# Side-chain recognition between a helical minibinder and ribosomal RNA large subunit methyltransferase H

The starting design was a 77-residue, three-helix minibinder set against ribosomal RNA large subunit methyltransferase H from Alphaproteobacteria. All structures and binding outcomes described here came from computational prediction, and none was measured.

Target sequence: MKLTVVAVGRGMDPAIAHLTKDYLGRLQRMVPAELVEVADERRLPGQSGRKAEGMAREAKRITGKLPDGAMVVPLDSQGTALSSLALSQRLGKLMEQGVREIAFIIGGPDGLDPPLLLNRPWTFSLGPMTYPHMLVRVLLLEQLYRGMSILKGLPYHR

Starting binder sequence: GEAELERKLEALDLEMTMFFLESFAGVEARLKEVEARGDDPGLDERLNAALQEITAEMAEEFSGRRQEIIEAYEASQ

Predicted starting complex, target first:
Amino acid sequence: MKLTVVAVGRGMDPAIAHLTKDYLGRLQRMVPAELVEVADERRLPGQSGRKAEGMAREAKRITGKLPDGAMVVPLDSQGTALSSLALSQRLGKLMEQGVREIAFIIGGPDGLDPPLLLNRPWTFSLGPMTYPHMLVRVLLLEQLYRGMSILKGLPYHR
Amino acid sequence: GEAELERKLEALDLEMTMFFLESFAGVEARLKEVEARGDDPGLDERLNAALQEITAEMAEEFSGRRQEIIEAYEASQ
Repeated sequence: MKLTVVAVGRGMDPAIAHLTKDYLGRLQRMVPAELVEVADERRLPGQSGRKAEGMAREAKRITGKLPDGAMVVPLDSQGTALSSLALSQRLGKLMEQGVREIAFIIGGPDGLDPPLLLNRPWTFSLGPMTYPHMLVRVLLLEQLYRGMSILKGLPYHR
Repeated sequence: GEAELERKLEALDLEMTMFFLESFAGVEARLKEVEARGDDPGLDERLNAALQEITAEMAEEFSGRRQEIIEAYEASQ
């Protein structure tokens, strides 16, 4: 099973980029994994009526990077929050069910375009707090690393 | 207006990002020092615990602030 993270945002703060690479590398030692970054849609102040257009363009870029046949899991604050054990159990069950690829998708500052949230078997939440979109990928990669560590019986969680 | 709402939310996001980076800078420096020595079997556990502590501190410091900004804007409409 391969884990792909598709995230809106490039040119991140160097410290965020460093942490992202570190956790991705840790996850890659346990399972095939990759991070795919797509450009965000920056708008000038006072162009709020174009927010939906920017979100739709971001969604198109995300969709273009999704692996064929992957289970798509949006990150959304209204999604399902899971303990590290529950996340591990879900990943293990999906592997047993023959799921070949999971693509987690992270929106830009305005969130994911609503159509990307429709009809998904799983929408993942990092908890009730809304984090800045640039931090979400670091936190997600850490959670996946912990979930895989538990699944593989490694000492990280123990 | 709506532009002011977006500016307040962006300022909050920046504040949260700076809080995270400042809190984690000390942890990262210590982890690099330990990695250079190559003799810490609990490195991953300590990194995990530090990240959990930082996110818990963020929840205490920032919880509800986004909603308060949104509610104040909606009440002014």

The binder lay mainly with its first two helices against the target. In helix 1, M16 met target M129, Y131 and P132, while F20, L21 and F24 covered a hydrophobic patch formed by target A15, I16, L19 and L135. D44, in the following loop, formed a salt bridge with target R26. In helix 2, N48 hydrogen-bonded to target R146, L51 rested against target Y23 and E142, and M58 reached target M129, Y131 and L135. From helix 3, R66 touched target T130.

Each mutant was made from, and compared with, the best design so far, called the template. Substitutions are always in the binder, and target residues are marked as such.

## F to E at position 20

This mutant's affinity was estimated to be far lower than the template's, and it was discarded. F20 had lain against target L19 and L135, whereas with glutamate the binder could not be placed reliably at all. A carboxylate is costly to bury among leucines and probably could not replace the ring.

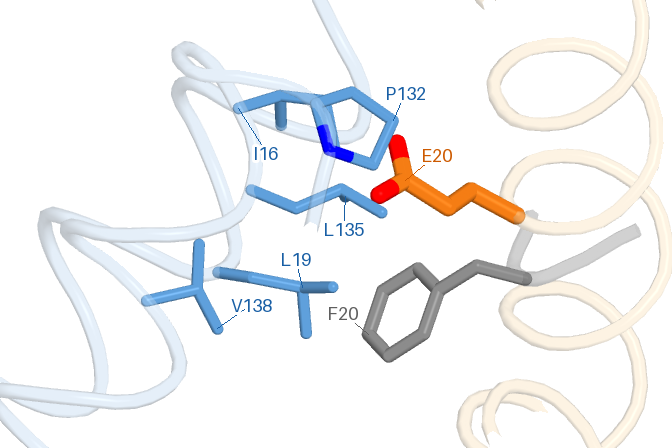
F to E at position 20, overlaid on the earlier pose, with the old side chain gray, the new one orange and target I16, L19, P132, L135 and V138 blue. Only one of the repeated predictions is pictured each time, with dashes for its possible hydrogen bonds; the text goes by what most predictions agree on, which may be fewer bonds.

## E to P at position 45

Predicted affinity rose far above the template's, and the substitution was carried forward. E45, near the beginning of helix 2, had only grazed target P155, Y156 and R158, and proline made no lasting contact. The binder nevertheless repositioned: F20 moved from target L19 to V138, F24 reached target Y23, and D44 lost its salt bridge. Proline restricts the backbone and often suits a helix's first turn, so the benefit may have been conformational.

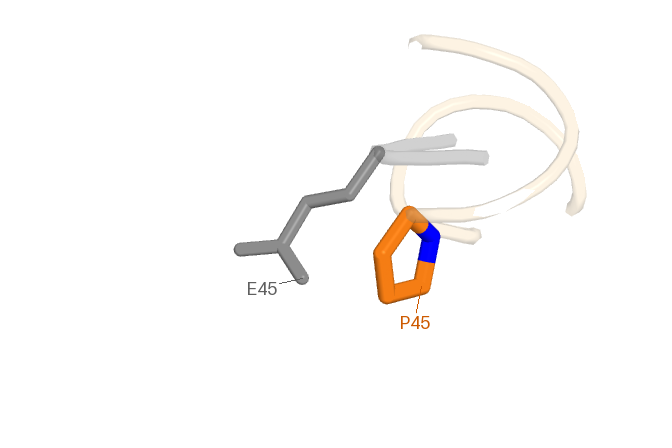
E to P at position 45, with the old binder overlaid on the new pose and no target residue near enough to draw.

## E to A at position 10 and L to M at position 47

The predicted binding outlook was negative, and the template stood. Neither residue at position 10, in helix 1, engaged the target consistently. In helix 2, L47 had brushed target R146, and methionine brushed target Y23 as well. Such faint contacts did not explain the decline, which could not be assigned to either substitution.

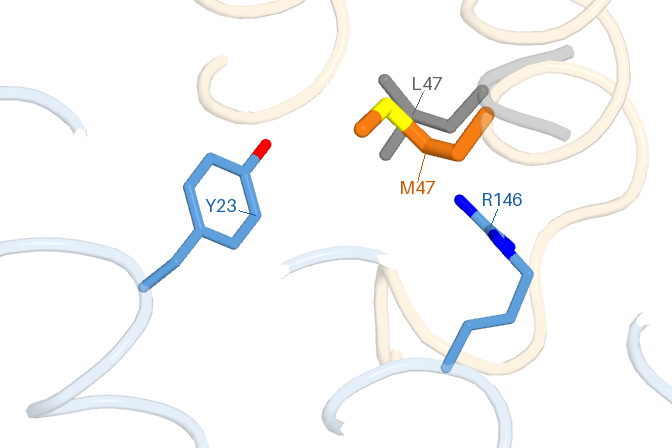
L to M at position 47, with target Y23 and R146.

## E to Q at position 10

Affinity was estimated to be lower than the template's, so E10 stayed. Glutamine, like glutamate, had no persistent partner. Elsewhere, L51 gained target L139 and Q143, but E28 lost its hydrogen bond to target H18 and L43 left target I150. Both replacements at position 10 removed a negative charge, which may have mattered, although no direct contact showed why.

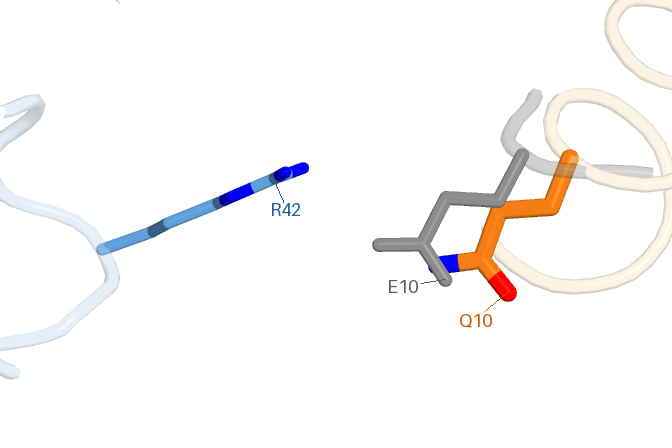
E to Q at position 10, with target R42.

## P to N at position 41 and S to N at position 63

Modelled affinity sank below the template's, and neither substitution was kept. P41, in the loop before helix 2, had skimmed target R26, Y145 and R146, and asparagine lost that light contact. Position 63 grazed target M129 with either side chain. The binder shifted, returning F20 from target V138 to L19 and separating F24 from target Y23. The two substitutions' contributions could not be told apart here.

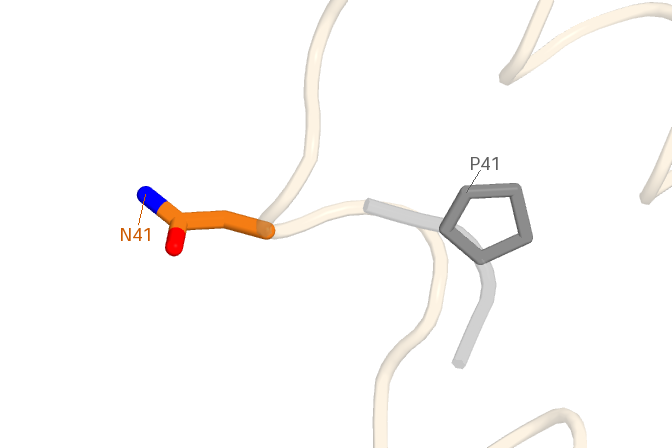
P to N at position 41, with the old binder overlaid on the new pose and no target residue within drawing range.

## L to R at position 31 and L to F at position 51

The computed binding outlook was positive, and this mutant became the template. L51 had touched only target E142, whereas phenylalanine spread across target Y23, V138, L139 and E142. L31 had rested on target Y23 and R26, and arginine instead brought a like charge near target R26. As the pose adjusted, N48 reached target Y156 and Q52 hydrogen-bonded to target S84, while E35 lost a salt bridge to target R26. Fuller packing by the ring was a plausible source of the gain, but neither substitution was tested alone.

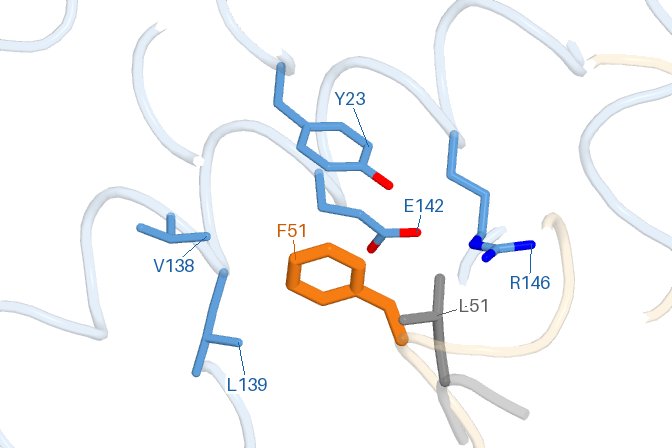
L to F at position 51, with target Y23, V138, L139, E142 and R146.

## F to Y at position 20

Affinity was estimated to be close to the template's, and phenylalanine was retained. F20 had contacted target L19, L135 and L139, and tyrosine kept the latter pair while trading target L19 for V138. R31 gained a salt bridge to target D22, but F51 lost target Y23 and V138. The site apparently tolerated a hydroxyl when it came on an aromatic ring.

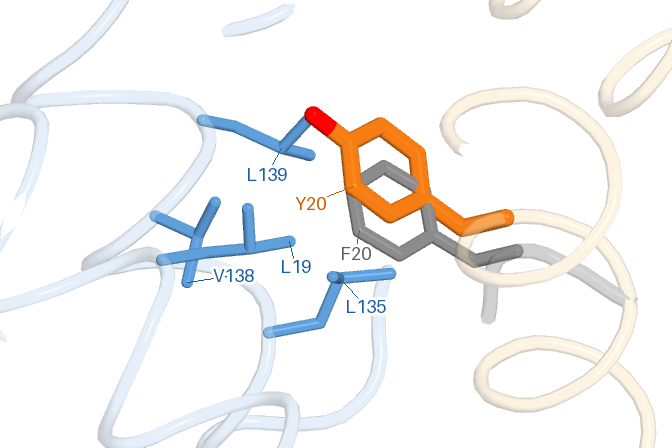
F to Y at position 20, with target L19, L135, V138 and L139.

## N to H at position 48

Predicted affinity fell below the template's, and the mutant was set aside. N48 had made a hydrogen bond involving backbone with target R146 and had lain against target Y156. Histidine instead bonded to target S84 and leaned on target R146. The binder moved, and Q52 lost both of those partners. The bulkier ring may have fitted this polar site less well than the small amide.

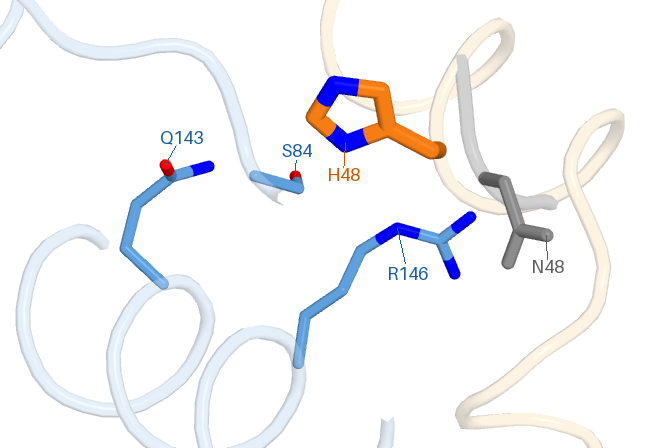
N to H at position 48, with the old binder overlaid on the new pose beside target S84, Q143 and R146.

## P to N at position 41

The predicted outlook for binding was negative, and proline stayed. P41 had no regular partner in this template, and asparagine only brushed target R26. Contacts were even added elsewhere, including a hydrogen bond from N48 to the backbone of target Y156. The interface thus offered no explanation, but a loop loosened by the loss of proline was one possibility.

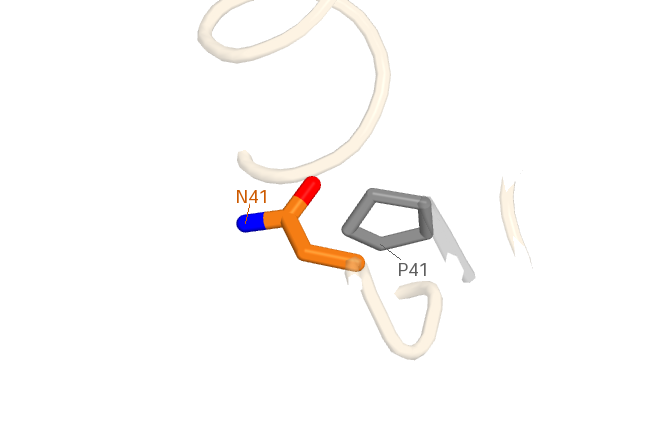
P to N at position 41, with no target residue close enough to appear.

## T to M at position 17

Estimated affinity was about the same as the template's, and the substitution was not adopted. T17, in helix 1, had skimmed target I16, P132 and L135, while the longer methionine settled against target I16, M134 and L135. The helix's N-terminal end also reached target P45 and G46, but F20 lost target L139. The added hydrophobic contact may have been offset by that loss.

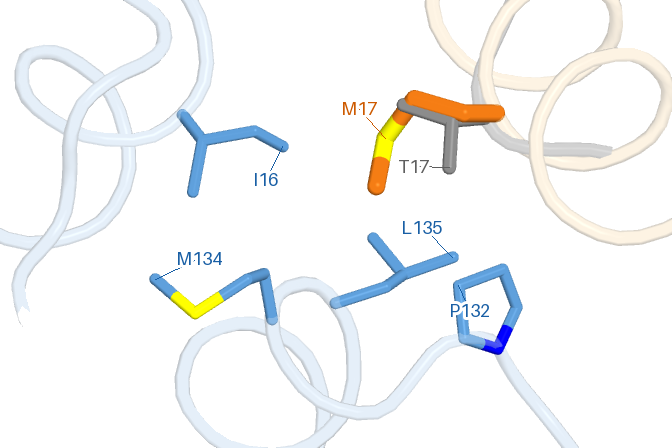
T to M at position 17, with target I16, P132, M134 and L135.

## F to L at position 20

Modelled affinity dropped far below the template's, and F20 remained. The ring had bridged target L19, L135 and L139, and leucine yielded no dependable binding arrangement. Hydrophobicity alone was evidently insufficient. Since tyrosine was tolerated and glutamate and leucine were not, the site probably required the size and flat face of an aromatic ring.

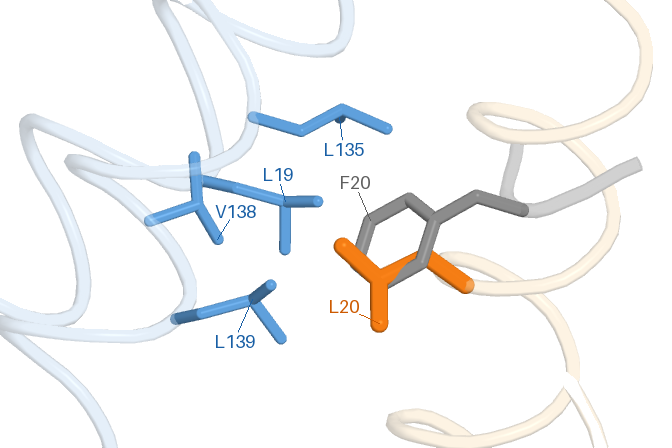
F to L at position 20, with target L19, L135, V138 and L139.

## A to Y at position 59

The computed outlook for binding was positive, and the mutant became the new template. A59, late in helix 2, had scarcely reached target M129, whereas tyrosine lay against both target P128 and M129. Aromatic rings pair well with proline and methionine, so it probably covered surface that alanine had left unused. In helix 1, E6 gained a salt bridge to target R43, contact with target P45 and a hydrogen bond to the backbone of target G46. Q52 lost its bond to target S84.

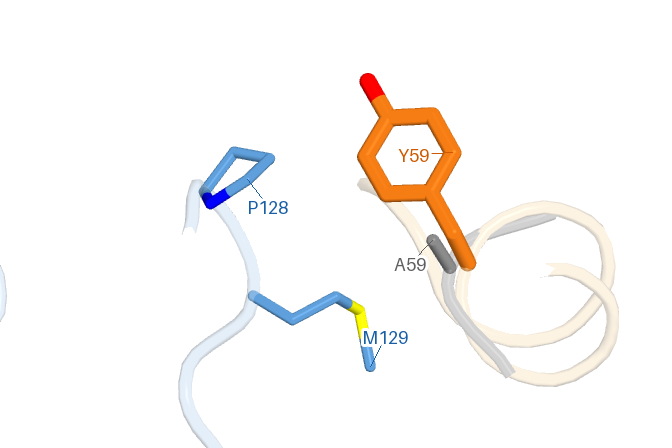
A to Y at position 59, with target P128 and M129.

## P to N at position 41, alongside Y59

Affinity was estimated to be lower than the template's, and the substitution was rejected. Asparagine again grazed target R26 where proline had made no lasting contact. This time E6 and R7 both lost target P45. A repeated penalty at a position with so little contact suggested a role for proline in shaping the loop.

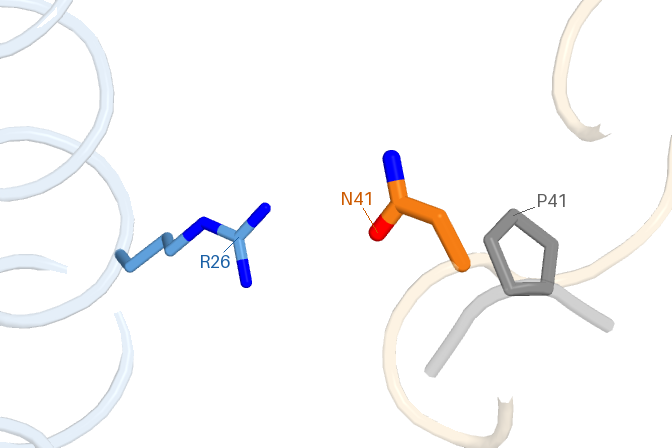
P to N at position 41, with target R26.

## L to Q at position 43 and N to H at position 48

Predicted affinity sank far below the template's, and both substitutions were dropped. The loop residue L43 had rested on target P155, while glutamine instead hydrogen-bonded to the backbone of target S149. Histidine bonded to target R146 but lacked asparagine's contact with target Y156. E6 and R7 also left target P45. The new polar contacts apparently did not compensate for the lost packing, though this mutant could not apportion the loss.

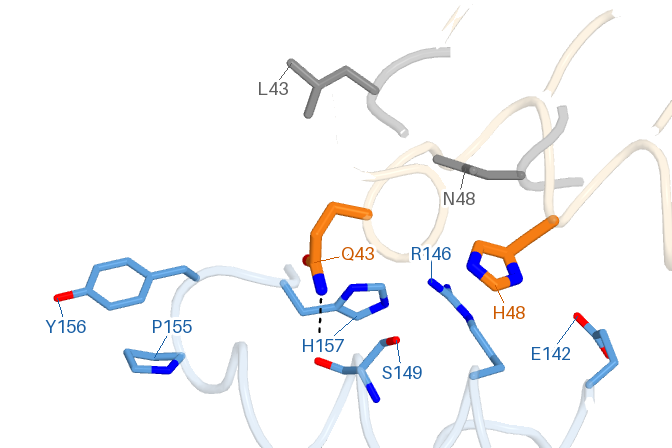
L to Q at position 43 and N to H at position 48, with target E142, R146, S149, P155, Y156 and H157.

## L to Q at position 43

The modelled binding outlook was negative, and leucine stayed. Its contact with target P155 dwindled to a graze with glutamine, probably because a polar amide is a poorer partner for a nonpolar proline ring. The decline was smaller than in the preceding double mutant, consistent with a separate penalty from H48.

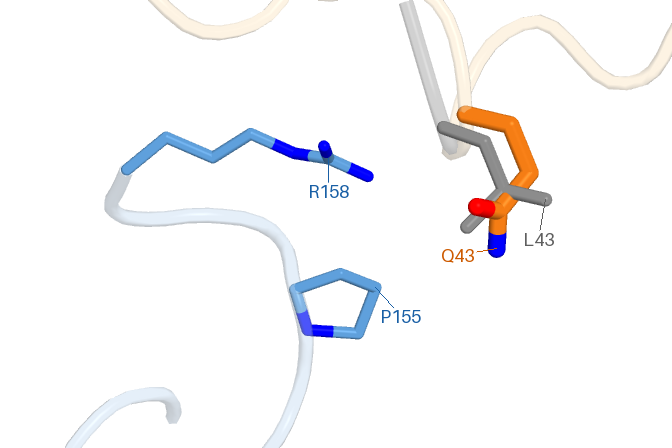
L to Q at position 43, with target P155 and R158.

## N to H at position 48 and T to R at position 55

Affinity was estimated to be lower than the template's, which was retained. Histidine this time preserved asparagine's contacts with target R146 and Y156. T55 had only brushed target Y131 and L139, whereas arginine lay along target L139 and hydrogen-bonded to target Y131 and the backbone of target L126. However, F20 lost target L139 and Y59 lost target M129. Arginine may have crowded these rings, but histidine had already been unfavorable alone, so the effect of R55 remained unresolved.

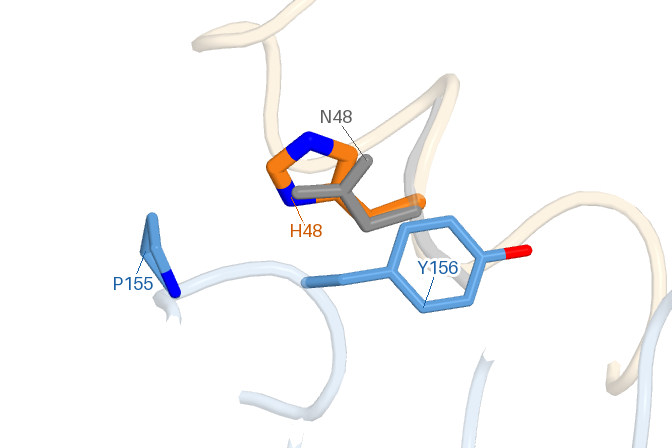
N to H at position 48, with target P155 and Y156.

## The final design and the target's preferences

The best design carried E to P at position 45, L to R at position 31, L to F at position 51 and A to Y at position 59. Its interface was modelled with confidence, and its predicted binding was far better than that of the starting design.

Final binder sequence: GEAELERKLEALDLEMTMFFLESFAGVEARRKEVEARGDDPGLDPRLNAAFQEITAEMYEEFSGRRQEIIEAYEASQ

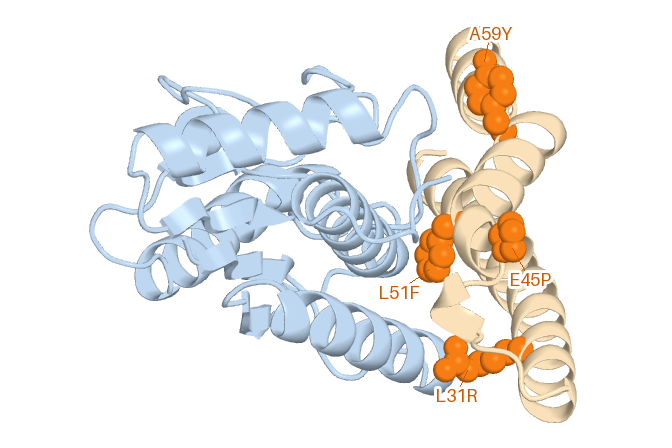
The final complex, with the target pale blue, the binder pale orange and the side chains that differ from the start as orange spheres.

The predictions favored aromatic side chains on the target's hydrophobic surface: phenylalanine or tyrosine at position 20 against target L135 and L139, and tyrosine at position 59 against target P128 and M129. Phenylalanine at position 51 covered target Y23, V138, L139 and E142, although its benefit was seen only together with R31. M16, L21, F24 and M58 supplied the surrounding nonpolar contacts but were never varied.

Around this core, the predictions favored leucine at position 43 against target P155 and the small amide of N48 beside target R146 and Y156. They also preferred prolines at positions 41 and 45 and glutamate at position 10, despite their lack of direct contact. They argued against glutamate or leucine at position 20, glutamine at 10 or 43, asparagine at 41 and histidine at 48. Added contacts alone were no assurance of better predicted binding, particularly when established packing was lost elsewhere.